# Side-chain variants of a minibinder against a glyoxalase-like domain-containing protein

The site on this glyoxalase-like domain-containing protein posed a problem of mixed chemistry. Aromatic and aliphatic side chains lay among polar groups and loops rich in glutamate and arginine. A binder covering such a surface displaces water from all of them, which is generally helpful at nonpolar groups but costly at polar ones left without a partner.

Target sequence: MAYEFQVVLDAADPHGLADWWAETLGWQVEPSDEDFIRRMVAEGHASEADTTVHNGTLVWREGQAIRHPDGLERAPRVLFQLVPEAKTVKNRMHLDVRTGGGDVAEVVAALTARGAKFLHEGRQGPHTWTTMTDPEGNEFCVS

Starting sequence of the 76-residue minibinder: SEEERRDAISRAKVLAYILYPPPLDIDPDAEVSAELLDIIREVIGGKTYYRVHVRLTIRENGEERVYEPWYLIQAR

Structure prediction before any mutation:
Amino acid sequence: MAYEFQVVLDAADPHGLADWWAETLGWQVEPSDEDFIRRMVAEGHASEADTTVHNGTLVWREGQAIRHPDGLERAPRVLFQLVPEAKTVKNRMHLDVRTGGGDVAEVVAALTARGAKFLHEGRQGPHTWTTMTDPEGNEFCVS
Amino acid sequence: SEEERRDAISRAKVLAYILYPPPLDIDPDAEVSAELLDIIREVIGGKTYYRVHVRLTIRENGEERVYEPWYLIQAR
Repeated sequence: MAYEFQVVLDAADPHGLADWWAETLGWQVEPSDEDFIRRMVAEGHASEADTTVHNGTLVWREGQAIRHPDGLERAPRVLFQLVPEAKTVKNRMHLDVRTGGGDVAEVVAALTARGAKFLHEGRQGPHTWTTMTDPEGNEFCVS
Repeated sequence: SEEERRDAISRAKVLAYILYPPPLDIDPDAEVSAELLDIIREVIGGKTYYRVHVRLTIRENGEERVYEPWYLIQAR
């Protein structure tokens, strides 16, 4: 028997970072159930302080998830969870974004235009990759 | 403080709502609730945290799923 997992990324701006990663990966931002949120607040199971507005939509302040368009069987859900501190040290885990034979230089340029930062290139034999940071400074690789 | 405790409880319930049953995977008519089971205040490294134990109940199509996660919530 094999266990499943979900990826959780700590973020200072979980909705902004979720949008950025969804666009980067071609994934979907999970829709907000605004009626559910309003009901939970009205019934006292949550407070108005647990909510915020993102791009005109009522959302939970604490987090936002994204998923592969082909569903959770294709790839684990990624949840961005609100934390009070900005990142100050290197991550010990990182995403390895695979272009599937795409033009890596083109991808890197597009991501840089959207707020990613180039860190370095790496090579091992015939394999090369580019290490970057996302808008919150989280390291990831493109290959 | 009492405000910190209430904030930690509310945040833990929200985390339960978003971590286990994402909206796309639950019938819109499903009944979802979260209950406080326990809360423990701890100071770790000079910072205040609350360990919050929550029962998440999902009633969907005549079936019931129950999860009882613990969350470590930093006071803010």

Binding was never measured; all structures and outcomes described here were computed predictions. Each candidate carried one mutation and was compared with the baseline, meaning the best design up to that point. A mutation was carried forward only when its candidate became the baseline.

## 1. S to Y at position 10

In the binder's first helix, S10 formed a hydrogen bond with target D50. Its replacement by tyrosine was predicted to impair binding, and the starting design remained the baseline. The tyrosine could not be placed reliably, so the cause was uncertain, although its long aromatic side chain may have been difficult to accommodate.

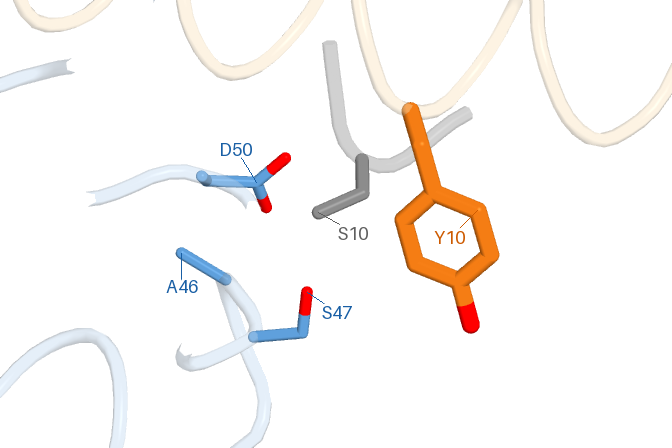
S to Y at position 10, with the old side chain in gray, the new one in orange, and target A46, S47 and D50 in blue. These views use one predicted model apiece and draw its polar contacts as dashes; the description keeps to bonds found in a majority of the models.

## 2. L to N at position 19

Binder L19, in the same helix, rested against L79 on a target strand. The candidate with asparagine here was expected to be a much stronger binder and became the baseline. N19 formed hydrogen bonds with target Q6 and Q81. Its amide probably suited these glutamines because it could both donate and accept hydrogen bonds, whereas the leucine side chain could do neither.

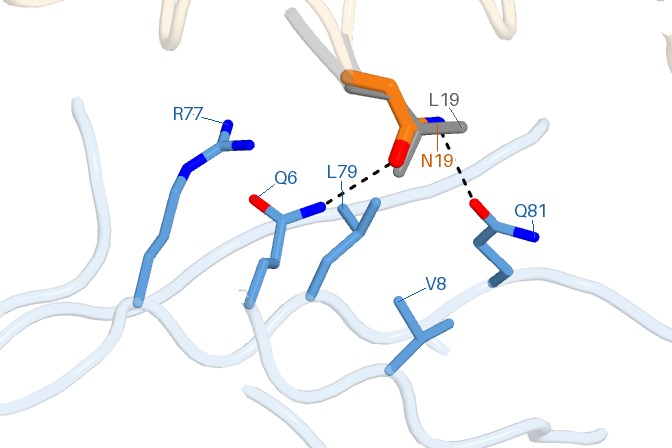
L to N at position 19, with target Q6, V8, R77, L79 and Q81.

## 3. N to E at position 19

Glutamate then replaced the asparagine that bonded to target Q6 and Q81. This mutation was computed to be unfavorable, so N19 stayed. E19 only grazed target Q6, R77 and L79. The longer, charged side chain apparently could not reproduce the amide's bonding, and a new hydrogen bond from binder S10 to the backbone of target S47 did not compensate.

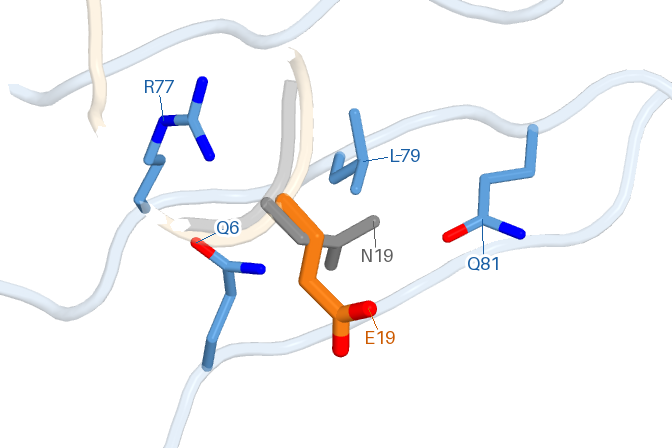
N to E at position 19, with target Q6, R77, L79 and Q81.

## 4. Q to I at position 74

Q74, on the binder's fourth strand, lay against P84 in a target loop. Isoleucine at this position was predicted to destabilize the complex and was not kept. It still touched P84, but binder I18 lost its contact with target E62. The local contacts did not explain the outcome.

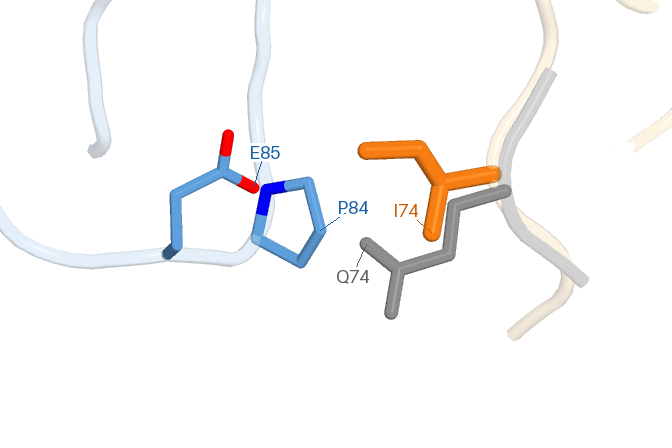
Q to I at position 74, beside target P84 and E85.

## 5. Y to F at position 17

Binder Y17 projected from the helix into a cluster formed by target F36, M40 and W60. Removing its hydroxyl by mutation to phenylalanine was predicted to improve binding, and this candidate became the baseline.

F17 retained those partners and also reached target H45. Binder K13 now lay against H45 as well, while backbone hydrogen bonds linked binder A34 to H45 and binder P28 to target R39. The plain ring probably fitted the largely nonpolar cluster better, which may have let neighboring parts of the binder settle closer.

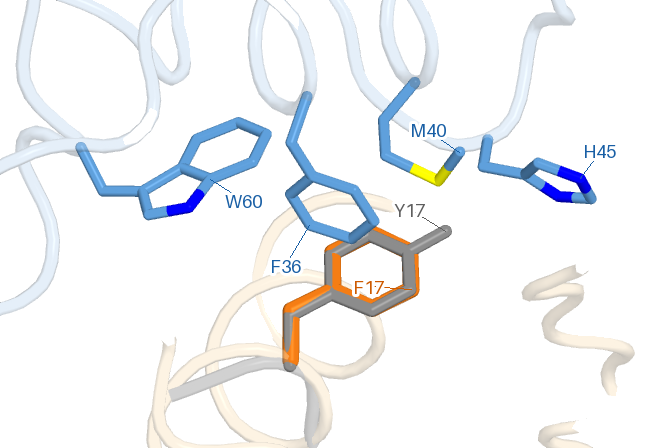
Y to F at position 17, among target F36, M40, H45 and W60.

## 6. V to W at position 32

On the binder's first strand, V32 contacted target F36. Tryptophan left predicted binding about the same, and the baseline kept valine. The larger ring touched both F36 and M40 of the target, while the backbone hydrogen bond between binder P28 and target R39 disappeared. The gain and loss may have offset each other, or valine may already have supplied enough nonpolar surface.

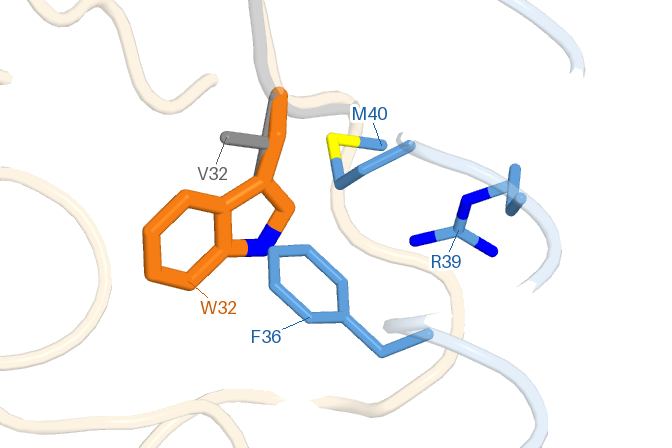
V to W at position 32, with target F36, R39 and M40.

## 7. L to N at position 24

The binder loop residue L24 lay across target E30, P31 and R67. Exchanging it for asparagine was computed to be roughly neutral, so the baseline stood. N24 stayed against P31 and formed a hydrogen bond with its backbone, and binder P22 gained contact with target L72. A polar interaction seemed able to substitute for some of the leucine's packing.

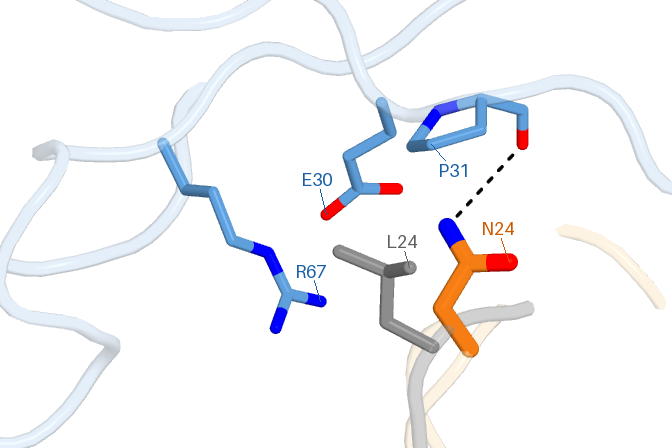
L to N at position 24, with target E30, P31 and R67.

## 8. P to V at position 21

Binder P21, in the loop following the helix, had no persistent contact with the target. Valine in its place was predicted to stabilize the complex and joined N19 and F17 in the baseline.

V21 packed against target F36, and binder P23 met target P31 and D33. Binder P22 lost contact with target R77, and the backbone hydrogen bond from binder P28 to target R39 was also lost. The benefit could have come from added nonpolar contact, from releasing proline's constraint on the loop, or from both.

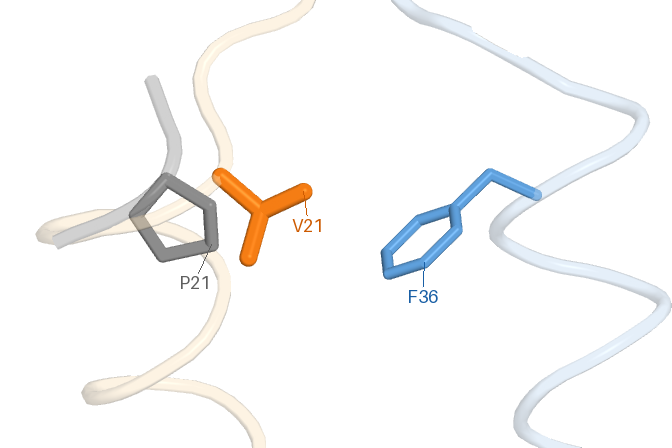
P to V at position 21, beside target F36.

## 9. R to Y at position 11

R11 on the binder helix lay along target E62 and formed a salt bridge with it. With tyrosine substituted, the candidate was expected to be a weaker binder and was set aside. Y11 still touched E62 and formed a hydrogen bond with the backbone of target L82. Loss of the charge pair was the likeliest cause, although binder K13 also left target H45 and several loop contacts shifted.

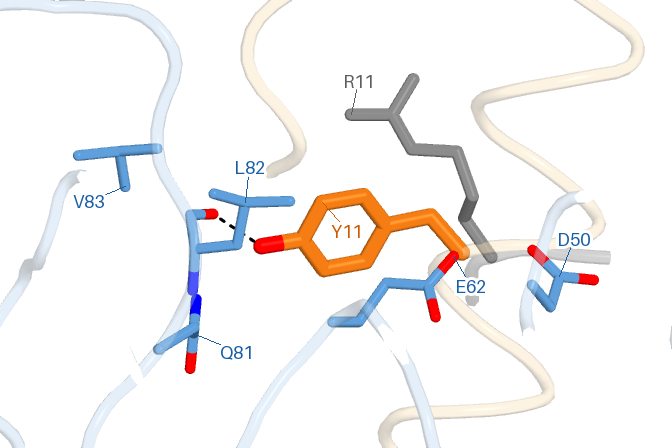
R to Y at position 11, with target D50, E62, Q81, L82 and V83.

## 10. A to H at position 34

A34, on the binder's first strand, made a backbone hydrogen bond with target H45. Histidine here was predicted to impair binding severely, and alanine was retained. H34 barely reached H45, and the hydrogen bond was gone. Binder P23 and L24 also lost contact with target P31, as did P23 with target D33. The bulkier side chain plausibly prevented the strand's close approach and disturbed the preceding loop.

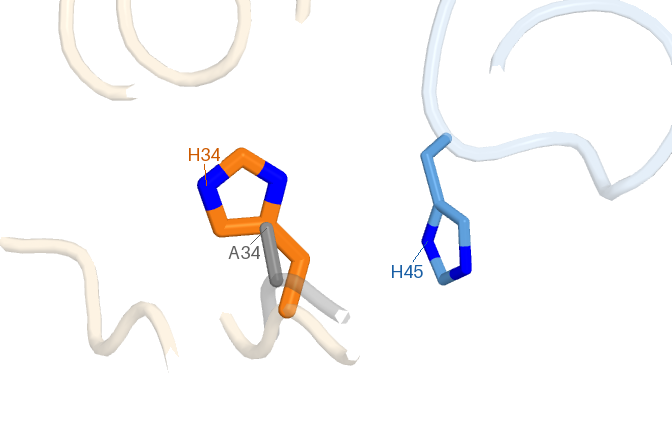
A to H at position 34, beside target H45.

## 11. K to E at position 47

Binder K47, on the second strand, made only glancing contact with target E85. Reversing its charge with glutamate had no clear effect on predicted binding, and the mutation was not adopted. E47 had no lasting target partner, suggesting that the position was too peripheral for its charge to matter.

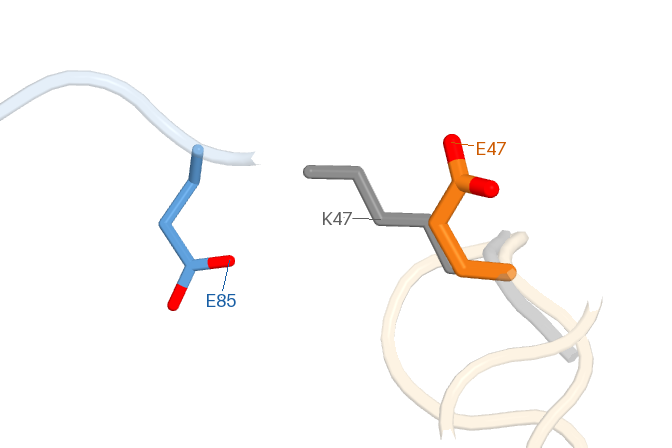
K to E at position 47, with target E85.

## 12. L to W at position 24

In the current baseline, binder L24 touched target P31 and R67. The tryptophan candidate was expected to bind about equally well, so leucine stayed. W24 preserved those contacts and extended to target Q28 and E30. As with asparagine, the position appeared permissive, perhaps because covering these mostly polar neighbors offered little hydrophobic gain.

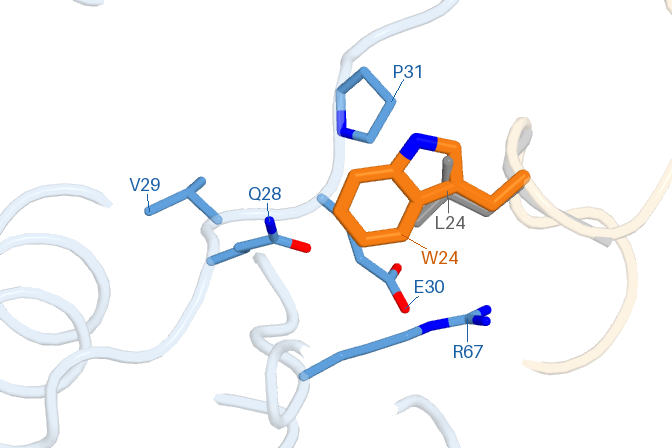
L to W at position 24, with target Q28, V29, E30, P31 and R67.

## 13. R to M at position 76

The binder's C-terminal residue, R76, formed a salt bridge with target E62. Methionine was predicted neither to stabilize nor to destabilize the complex appreciably, leaving the baseline unchanged. M76 lay against target P84, binder Q74 gained a hydrogen bond to target E85, and binder V14 lost contact with E62. The new interactions may have compensated, or a salt bridge at the chain end may have contributed little.

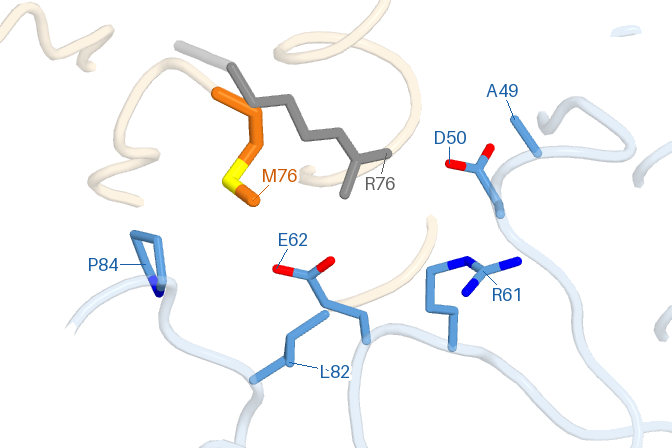
R to M at position 76, with target residues including R61, E62 and P84.

## 14. V to S at position 32

Serine replaced binder V32, the strand residue resting on target F36. The change was computed to be unfavorable and was dropped. S32 still touched F36, but the binder's loop shifted, losing contacts with target P31 and D33 while gaining others through P22. Since tryptophan had been tolerated, the position probably needed more nonpolar surface than serine could offer.

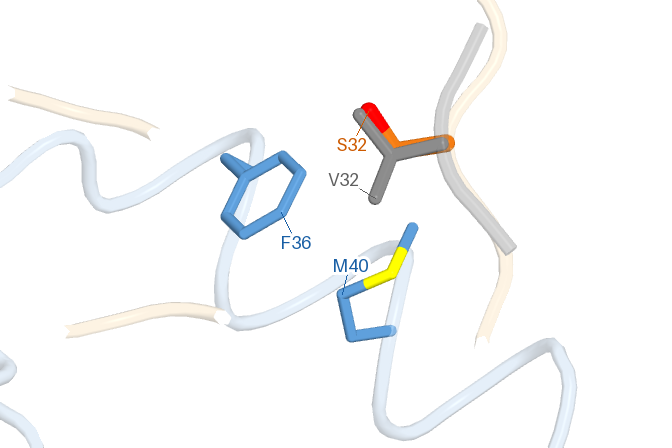
V to S at position 32, with target F36 and M40.

## 15. L to T at position 15

L15 on the binder helix contacted target E62 and Q81. Predicted binding was essentially unchanged with threonine, and the baseline kept leucine. The shorter side chain only brushed Q81, which suggested that leucine's packing against these polar residues had added little.

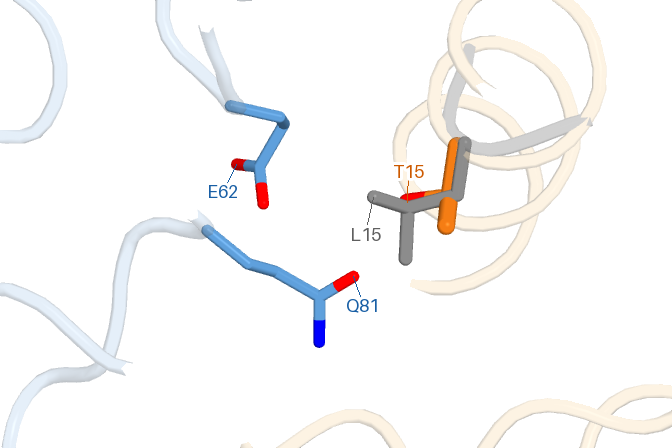
L to T at position 15, with target E62 and Q81.

## 16. S to H at position 10

Binder S10, still hydrogen-bonded to target D50, was changed to histidine. The mutation was computed to be about neutral and was not carried forward. H10 gave up that bond and lay against target H45 and A46. The hydrogen bond thus appeared replaceable, and histidine may have found a fit unavailable to the larger tyrosine.

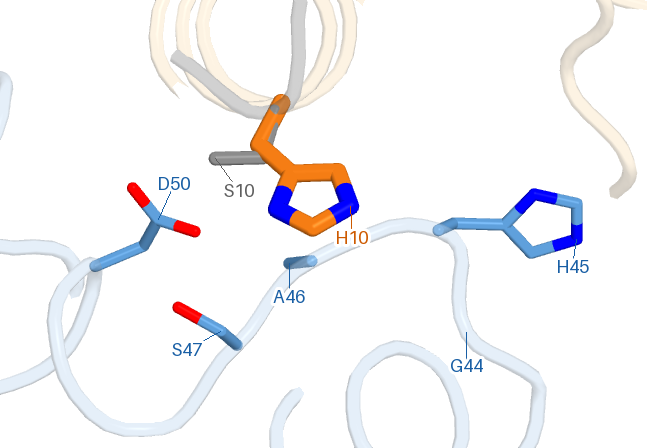
S to H at position 10, with target G44, H45, A46, S47 and D50.

## 17. D to L at position 25

In the binder loop, D25 formed a salt bridge with target R67. Leucine was predicted to destabilize the complex, so aspartate remained. L25 found no stable partner, binder L24 lost contact with R67, and binder P23 exchanged target D33 for E30. The charge pair had probably helped hold this loop against the target.

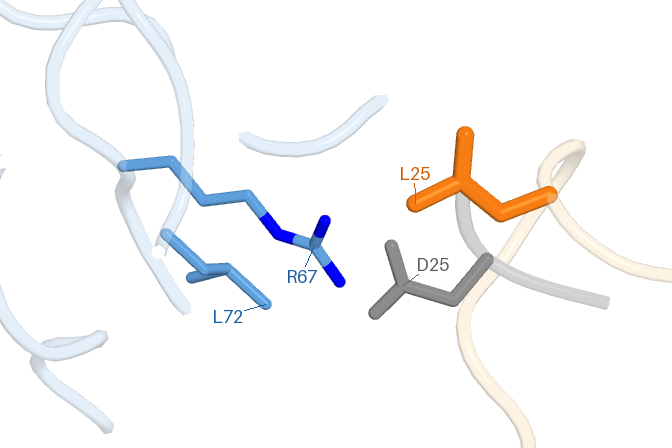
D to L at position 25, with target R67 and L72.

## The resulting design and the preferences of the site

The best design was candidate 8, which combined L to N at position 19, Y to F at position 17 and P to V at position 21. It was expected to be a much stronger binder than the starting design, and its interface was predicted with confidence.

Final sequence: SEEERRDAISRAKVLAFINYVPPLDIDPDAEVSAELLDIIREVIGGKTYYRVHVRLTIRENGEERVYEPWYLIQAR

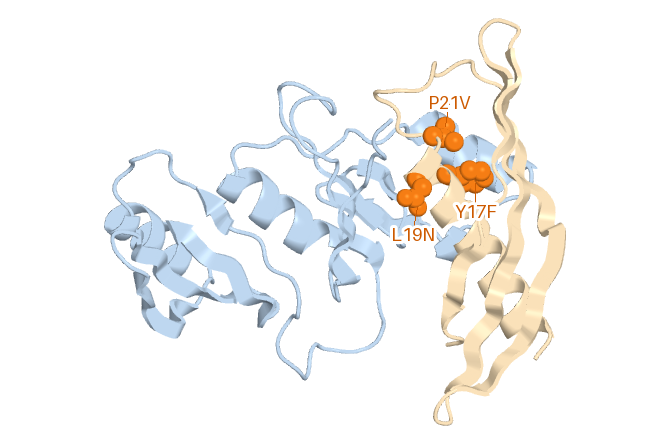
The whole final complex, with the target in pale blue, the binder in pale orange and the side chains that differ from the start as orange spheres.

The predictions favored a nonpolar core centered on the binder's first helix. Phenylalanine at position 17 met target F36, M40, H45 and W60, while binder V21 and a nonpolar residue at position 32 added cover for F36. Binder V14 and I18 also lay against W60, though neither was varied. Beside this core, position 19 favored a short, neutral amide, which kept its hydrogen bond to target Q6 in the final design.

Around the core, the predictions favored complementary charges, with binder R11 facing target E62 and binder D25 facing target R67. They also preferred small alanine at position 34, where the backbone bonded to target H45. Binder positions 15, 24, 47 and 76 tolerated the substitutions tried without gaining from them.

The predictions weighed most heavily against leucine at binder position 19 and the bulk of histidine at 34. They also argued for avoiding glutamate at 19, tyrosine at 10, serine at 32, isoleucine at 74, and loss of the charges at 11 and 25.